# Shaping a minibinder against Roseateles thioredoxin

Target, thioredoxin from Roseateles: MSTAPLIVCLCAAWCRTCDGYRATFDAVAQQFPDWRFVWVDIEEQSALVDDYEVETFPCLLAGQGTALQFAGPVTPHAPTLTRLLASLGGNPSAAVKDAAAQQLWQRLRPASD

Starting binder, 91 residues: MSLREFEELFEEFLQLLSNAESSEEFERALRLFRRELRRFIEEGDFDIRRFARELLEALEEALRVGLSPSSRRRFATRMYYRFRRFRRRQR

Modelled complex:
Amino acid sequence: MSTAPLIVCLCAAWCRTCDGYRATFDAVAQQFPDWRFVWVDIEEQSALVDDYEVETFPCLLAGQGTALQFAGPVTPHAPTLTRLLASLGGNPSAAVKDAAAQQLWQRLRPASD
Amino acid sequence: MSLREFEELFEEFLQLLSNAESSEEFERALRLFRRELRRFIEEGDFDIRRFARELLEALEEALRVGLSPSSRRRFATRMYYRFRRFRRRQR
Repeated sequence: MSTAPLIVCLCAAWCRTCDGYRATFDAVAQQFPDWRFVWVDIEEQSALVDDYEVETFPCLLAGQGTALQFAGPVTPHAPTLTRLLASLGGNPSAAVKDAAAQQLWQRLRPASD
Repeated sequence: MSLREFEELFEEFLQLLSNAESSEEFERALRLFRRELRRFIEEGDFDIRRFARELLEALEEALRVGLSPSSRRRFATRMYYRFRRFRRRQR
């Protein structure tokens, strides 16, 4: 199945909060093995991120297939992330309607989607 | 005053902002960079001078109002994106 849910964290290397959050993101990934966790440094992958701008870091995009279900900044704490993942796994939520976020999501998705 | 020198100073500024743990540290970083911006306004090439004037206005406003912790993080992020857009225009 090429429809595994995906969560992407956007972060910047200059951001101290991102340094601390990477360990949290990776630790939570071990608790949700059915999810694909991807870390994107917006400087290293600037072509992928293109002109998408976040309000503050860290910023998450999460969804399944073509459906982007969450996009936005989060507090850098493990319970915030685990609650988000549990919520998205329970019921389909309304798709995120922001066009820029949806366009970025299409670039982030695995090609096999 | 070269573009490379400006970029290195901006990156150091972002590090200072991100590492600031108090309003005093944050405002100190702003005042240090303000000094550098004034140099670039006087001695930089045209594009650097224009950008430095825009940044100076933002720094002065932040110093005048005194930013809350959440507003400081948003300010740093906005400064980063201004810098990123500036760099893209220089290519």

The site combines the target's loop residue Trp14, hydrophobic Ile42 and Phe57, and acidic Glu43, Asp50, Glu53 and Glu55. The binder meets it with helices 1 and 4. All structures and outcomes here are computed predictions about the interface, not measurements.

## Variant 1: Y81M

After Y81M, is the binder predicted to attach better than the starting design?

Prediction: Yes, it attaches better, and Y81M is carried forward.

On binder helix 4, Tyr81 lies against target Ile42, Glu53, Val54 and Phe57 and hydrogen-bonds to the Val54 backbone. Methionine keeps only the packing with Glu53 and Val54, but binder Thr77 and Tyr80 now reach target Phe57. Binder Arg84 gains a backbone hydrogen bond to target Ser46, while binder Arg88 loses one to target Asp50. The slimmer, flexible side chain may let its neighbours settle closer.

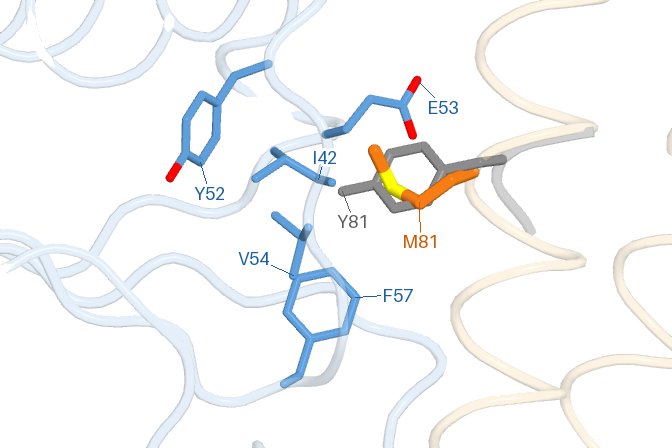
Y81M, with the old side chain gray, the new one orange, and target residues including Ile42, Glu53, Val54 and Phe57 blue. Each close-up shows one of several predicted models, with close polar atoms joined by dashes; the description keeps to bonds found in a majority of the models.

## Variant 2: A76Y/Y80L

Would A76Y/Y80L strengthen the modelled grip?

Prediction: No, it weakens the grip greatly.

Both helix 4 residues originally touch target Trp14, and binder Tyr80 also meets target Ala12, Ile42 and Phe57 and hydrogen-bonds to Glu43. Afterwards the binder sits differently: its Tyr76 has no stable partner, and its Leu80 touches only target Glu43. Crowding at 76, losing the ring at 80, or both could be responsible.

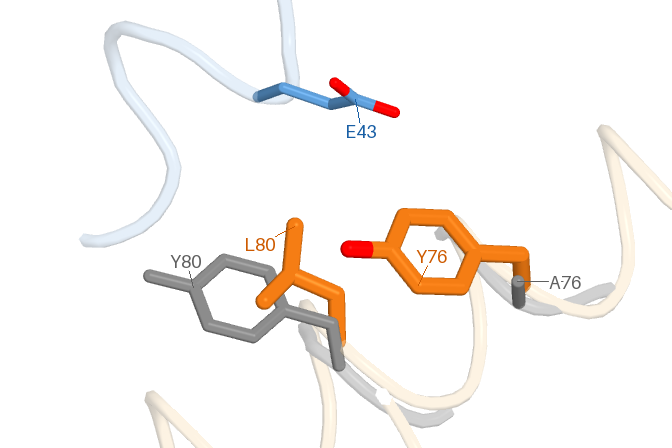
A76Y/Y80L near target Glu43, with the old binder laid onto the new pose.

## Variant 3: L14F

Does L14F leave predicted binding better or worse than the running best?

Prediction: Worse.

Leu14, on binder helix 1, rests against target Trp14. Phenylalanine fails to hold that contact, although binder Arg84 gains a salt bridge to target Glu43. Both side chains are hydrophobic, so shape probably matters here.

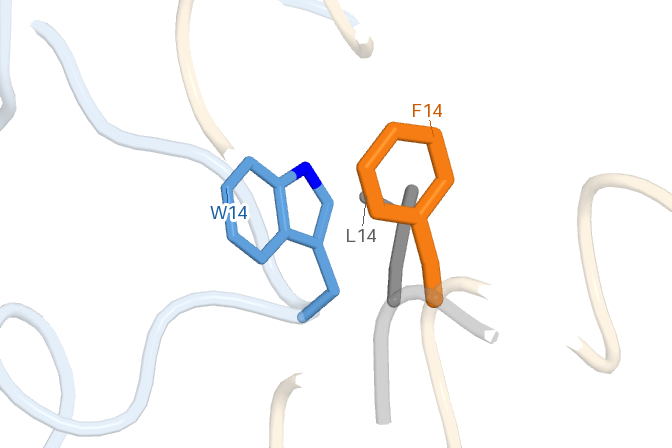
L14F beside target Trp14.

## Variant 4: R84K

With R84K, is the binder expected to attach better than before?

Prediction: No, it attaches far less well.

Arg84, on binder helix 4, hydrogen-bonds to target Ser46 and to the backbones of Ser46 and Asp50. Lysine touches target Ile42 but keeps only the Asp50 bond, and binder Arg88 also loses its bond to Ser46. The charge is unchanged, which suggests that arginine's reach and multiple hydrogen-bond donors matter.

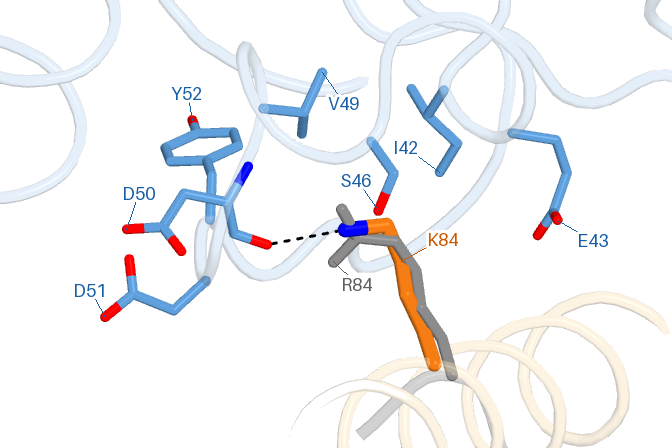
R84K with target Ile42, Ser46 and Asp50.

## Variant 5: R73V

Would R73V tighten the predicted hold on the target?

Prediction: No, binding stays roughly where it was, and the change is not kept.

Arg73, on binder helix 4, only grazes target Thr17, Thr56 and Phe57. Valine skims these and Cys15. Elsewhere, the backbone of binder Arg74 gains a hydrogen bond to target Thr56, and binder Arg88 trades partners. Neither side chain at 73 seems to contribute much.

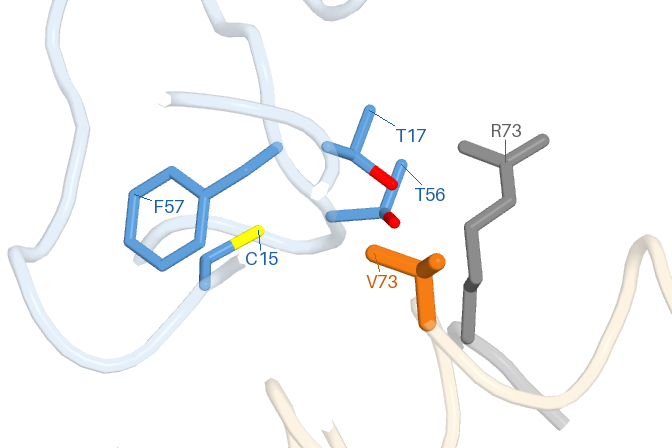
R73V with target Cys15, Thr17, Thr56 and Phe57.

## Variant 6: R87Y

Is computed binding better or worse with R87Y than in the running best?

Prediction: Worse.

Arg87, near the end of binder helix 4, forms a salt bridge with target Glu43. Uncharged tyrosine finds no lasting contact, so the missing charge pair is the likely cost.

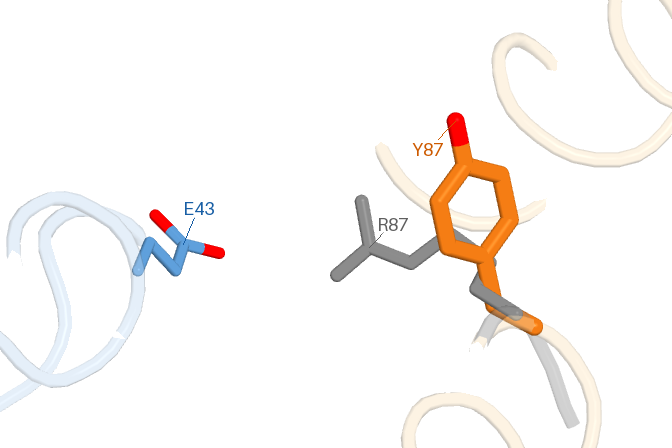
R87Y beside target Glu43.

## Variant 7: R84Y

After R84Y, does the modelled binder attach better?

Prediction: No, about as before, so the binder keeps Arg84.

Tyrosine preserves the hydrogen bonds to the backbones of target Ser46 and Asp50, and lies against Ile42 and Ser46. Other binder contacts shift: Met81 reaches target Ile42, for example, while binder Ser18 loses its bond to target Arg16. A long, neutral hydrogen-bond donor can apparently stand in for arginine.

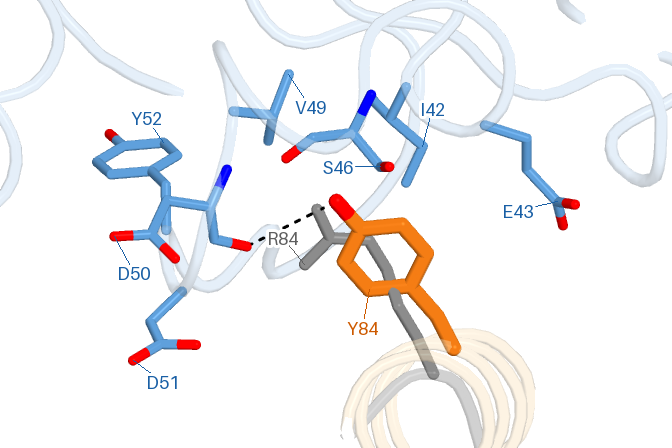
R84Y with target Ile42, Ser46 and Asp50.

## Variant 8: L14E

Would L14E strengthen the predicted grip?

Prediction: No, it weakens the grip sharply.

Glutamate only brushes target Trp14, where leucine sat firmly. Binder Ser18 also loses its packing with Trp14, and binder Tyr80 with target Phe57. A negative charge is probably a poor partner for the largely nonpolar tryptophan ring.

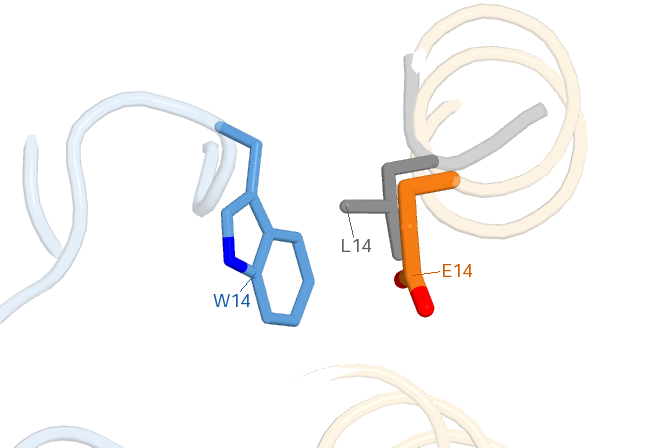
L14E beside target Trp14.

## Variant 9: R84L

Does R84L leave modelled binding better or worse than the running best?

Prediction: Worse.

Leucine touches target Ile42 and Ser46, but its side chain cannot make arginine's hydrogen bonds. Binder Met81 also loses target Glu53, and binder Arg88 swaps its bond to target Ser46 for contact with Ala47. Bonding to both Ser46 and Asp50 seems to set arginine and tyrosine apart, though the contacts do not explain why lysine costs more than leucine.

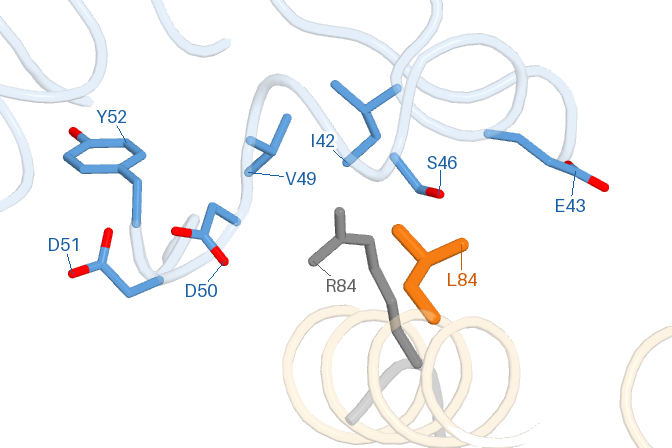
R84L with target Ile42, Ser46 and Asp50.

## Variant 10: R74G/R87V

Is the binder predicted to attach better after R74G/R87V?

Prediction: No, it attaches less well.

Binder helix 4 gives up two salt bridges, from Arg74 to target Glu55 and from Arg87 to target Glu43. Glycine hardly reaches target Glu55 and Thr56, where arginine packed, and valine holds no contact. Glycine may also loosen the helix. The cost cannot be divided between the changes.

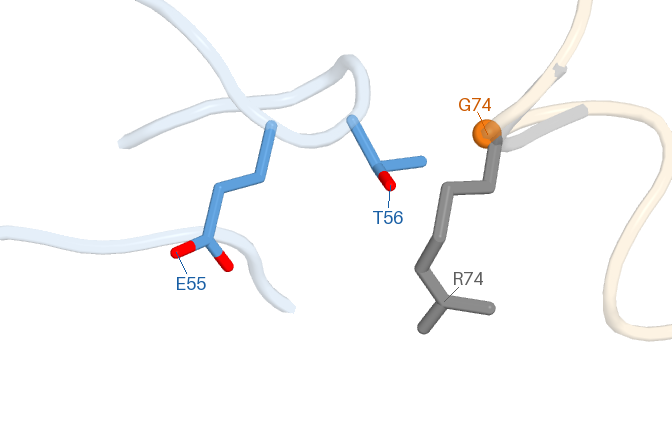
R74G with target Glu55 and Thr56.

## Variant 11: T77Q/R88A

Would T77Q/R88A firm up the computed grip?

Prediction: No, it weakens the grip severely.

On binder helix 4, Thr77 nestles against target Val54, Glu55, Thr56 and Phe57. Binder Arg88 hydrogen-bonds to target Ser46 and forms a salt bridge with Asp50. The variant cannot be placed reliably, so its contacts are unknown. Glutamine may be too long for the space, and alanine removes a charge, but neither is tested alone.

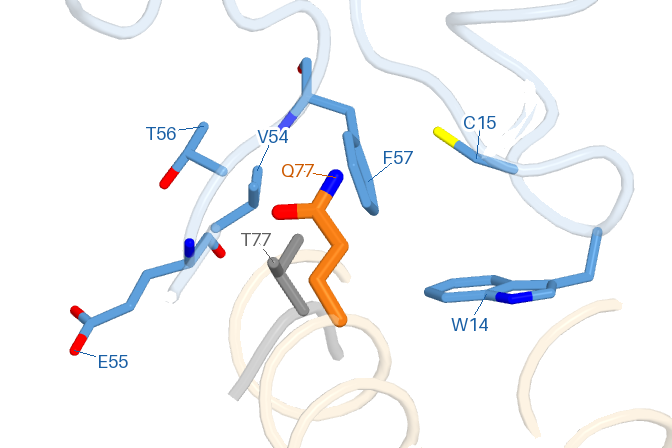
T77Q with target Trp14, Val54, Glu55, Thr56 and Phe57.

## Variant 12: R73M

Is predicted binding better or worse with R73M than in the running best?

Prediction: Neither; binding looks about equal, and the change is set aside.

Where arginine made only glancing contacts, methionine settles against target Trp14 and Cys15. Binder Arg74 meanwhile loses its packing with target Thr56, which may offset the new hydrophobic contact.

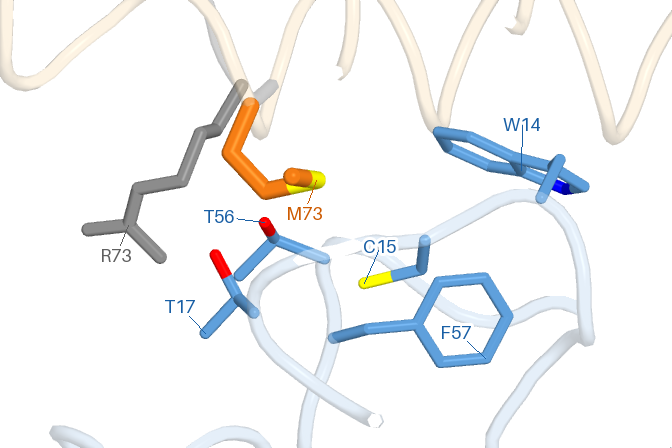
R73M with target Trp14, Cys15 and Thr56.

## Variant 13: L14Y

After L14Y, is the binder expected to attach better?

Prediction: No, it attaches less well.

Like leucine, tyrosine touches target Trp14. However, binder Ser18 loses its packing there and its hydrogen bonds to the backbones of target Trp14 and Arg16. A new salt bridge from binder Arg84 to target Glu43 apparently does not compensate. As with phenylalanine, the ring may be too bulky.

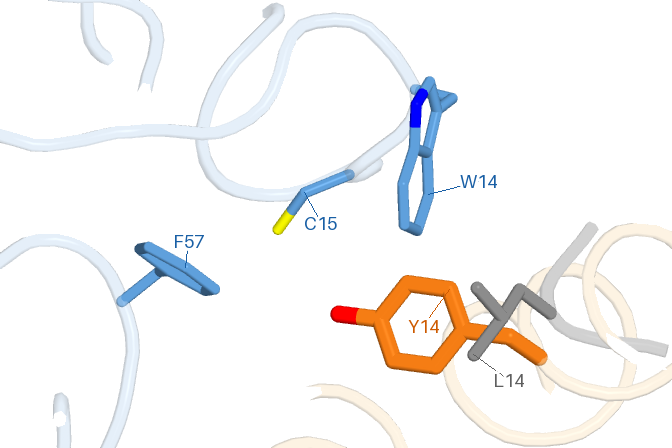
L14Y with target Trp14, Cys15 and Phe57.

## Variant 14: E11R/R73L

Would E11R/R73L strengthen the modelled grip?

Prediction: Yes, it strengthens binding, and both changes join Y81M in the running best.

On binder helix 1, Glu11 has no stable partner, whereas Arg11 forms a salt bridge with target Glu43. Binder Leu73 replaces arginine's glancing contacts with packing against target Trp14, Cys15 and Thr17. Among other shifts, binder Tyr80 and Arg87 lose their polar links to Glu43, and binder Arg88 gains a salt bridge to target Glu53. Better charge matching and hydrophobic packing may both help, but neither change is isolated.

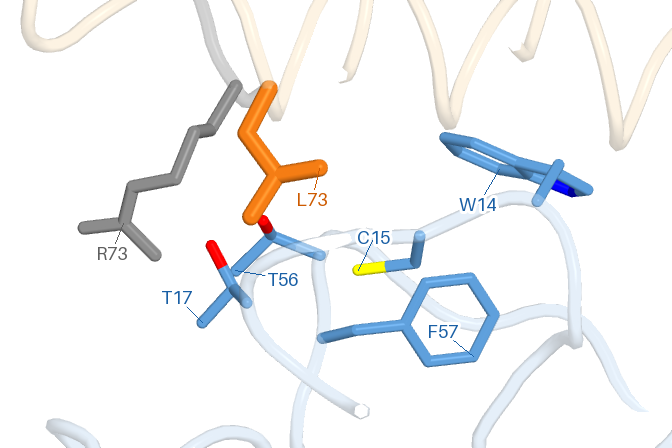
R73L with target Trp14, Cys15 and Thr17.

## Variant 15: L14Y/T77Y

Does L14Y/T77Y leave computed binding better or worse than the running best?

Prediction: Far worse.

Binder Leu14 sits against target Trp14, and binder Thr77 against target Val54 through Phe57. With two tyrosines, no trustworthy arrangement emerges from which to read contacts. L14Y alone was unfavorable in an earlier design, and a large ring at 77 may add crowding.

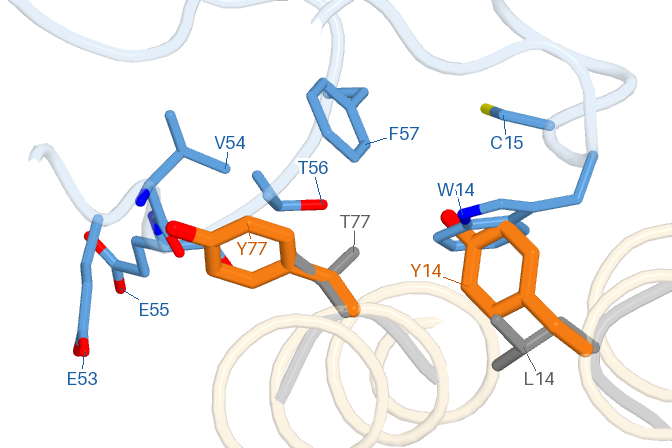
L14Y/T77Y laid onto the earlier design's pose, with target Trp14 and Glu53 through Phe57.

## Variant 16: R85K

With R85K, is the binder predicted to attach better?

Prediction: No, about as before, so the binder keeps Arg85.

Arg85, on binder helix 4, touches target Glu53 and forms a salt bridge with it. Lysine makes no lasting contact, and binder Arg88 loses its own bridge to Glu53. The contacts do not explain why this costs so little.

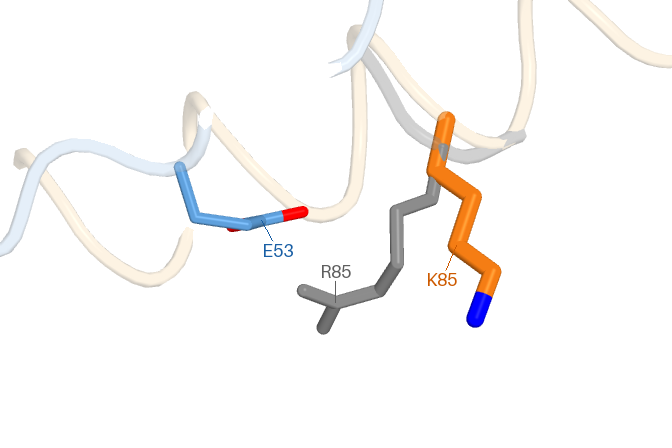
R85K beside target Glu53.

## The final design

The best design overall carries E11R/R73L/Y81M: MSLREFEELFREFLQLLSNAESSEEFERALRLFRRELRRFIEEGDFDIRRFARELLEALEEALRVGLSPSSRLRFATRMYMRFRRFRRRQR

It is predicted to bind far better than the starting design, and its interface is modelled with confidence.

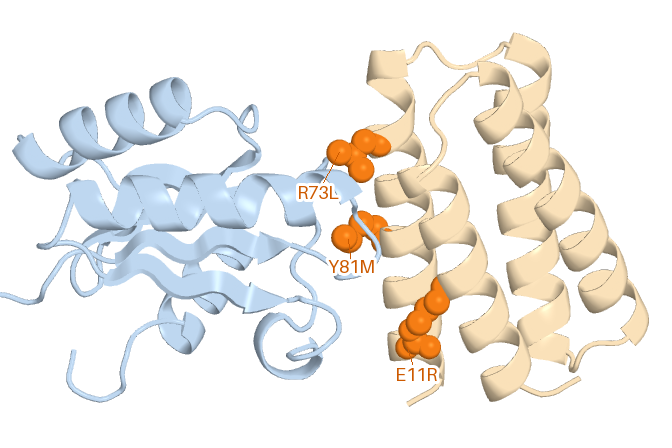
The final complex, with the target pale blue, the binder pale orange and the E11R/R73L/Y81M side chains as orange spheres.

## What this target wants from a binder

Around target Trp14, the predictions favor close packing from binder Leu14, Ala76 and Tyr80, with binder Ser18 hydrogen-bonding to the target backbone. Along target Glu53 to Phe57, they favor a compact Thr77 and a flexible Met81 on the binder. The evidence for positions 76, 77 and 80 comes only from paired changes.

Binder position 84 does best with a long hydrogen-bond donor, arginine or tyrosine, that reaches both target Ser46 and Asp50. Target Glu43 appears to want an arginine partner, from binder position 87 or 11, the latter favored together with leucine at 73. Binder arginines 74, 85 and 88 meet the target's other acidic residues, though 85 tolerates lysine.

The predictions argue against aromatic or acidic side chains at binder position 14, lysine or leucine at 84, and combinations that enlarge 76 or 77 or remove the salt bridges to target Glu43 and Glu55.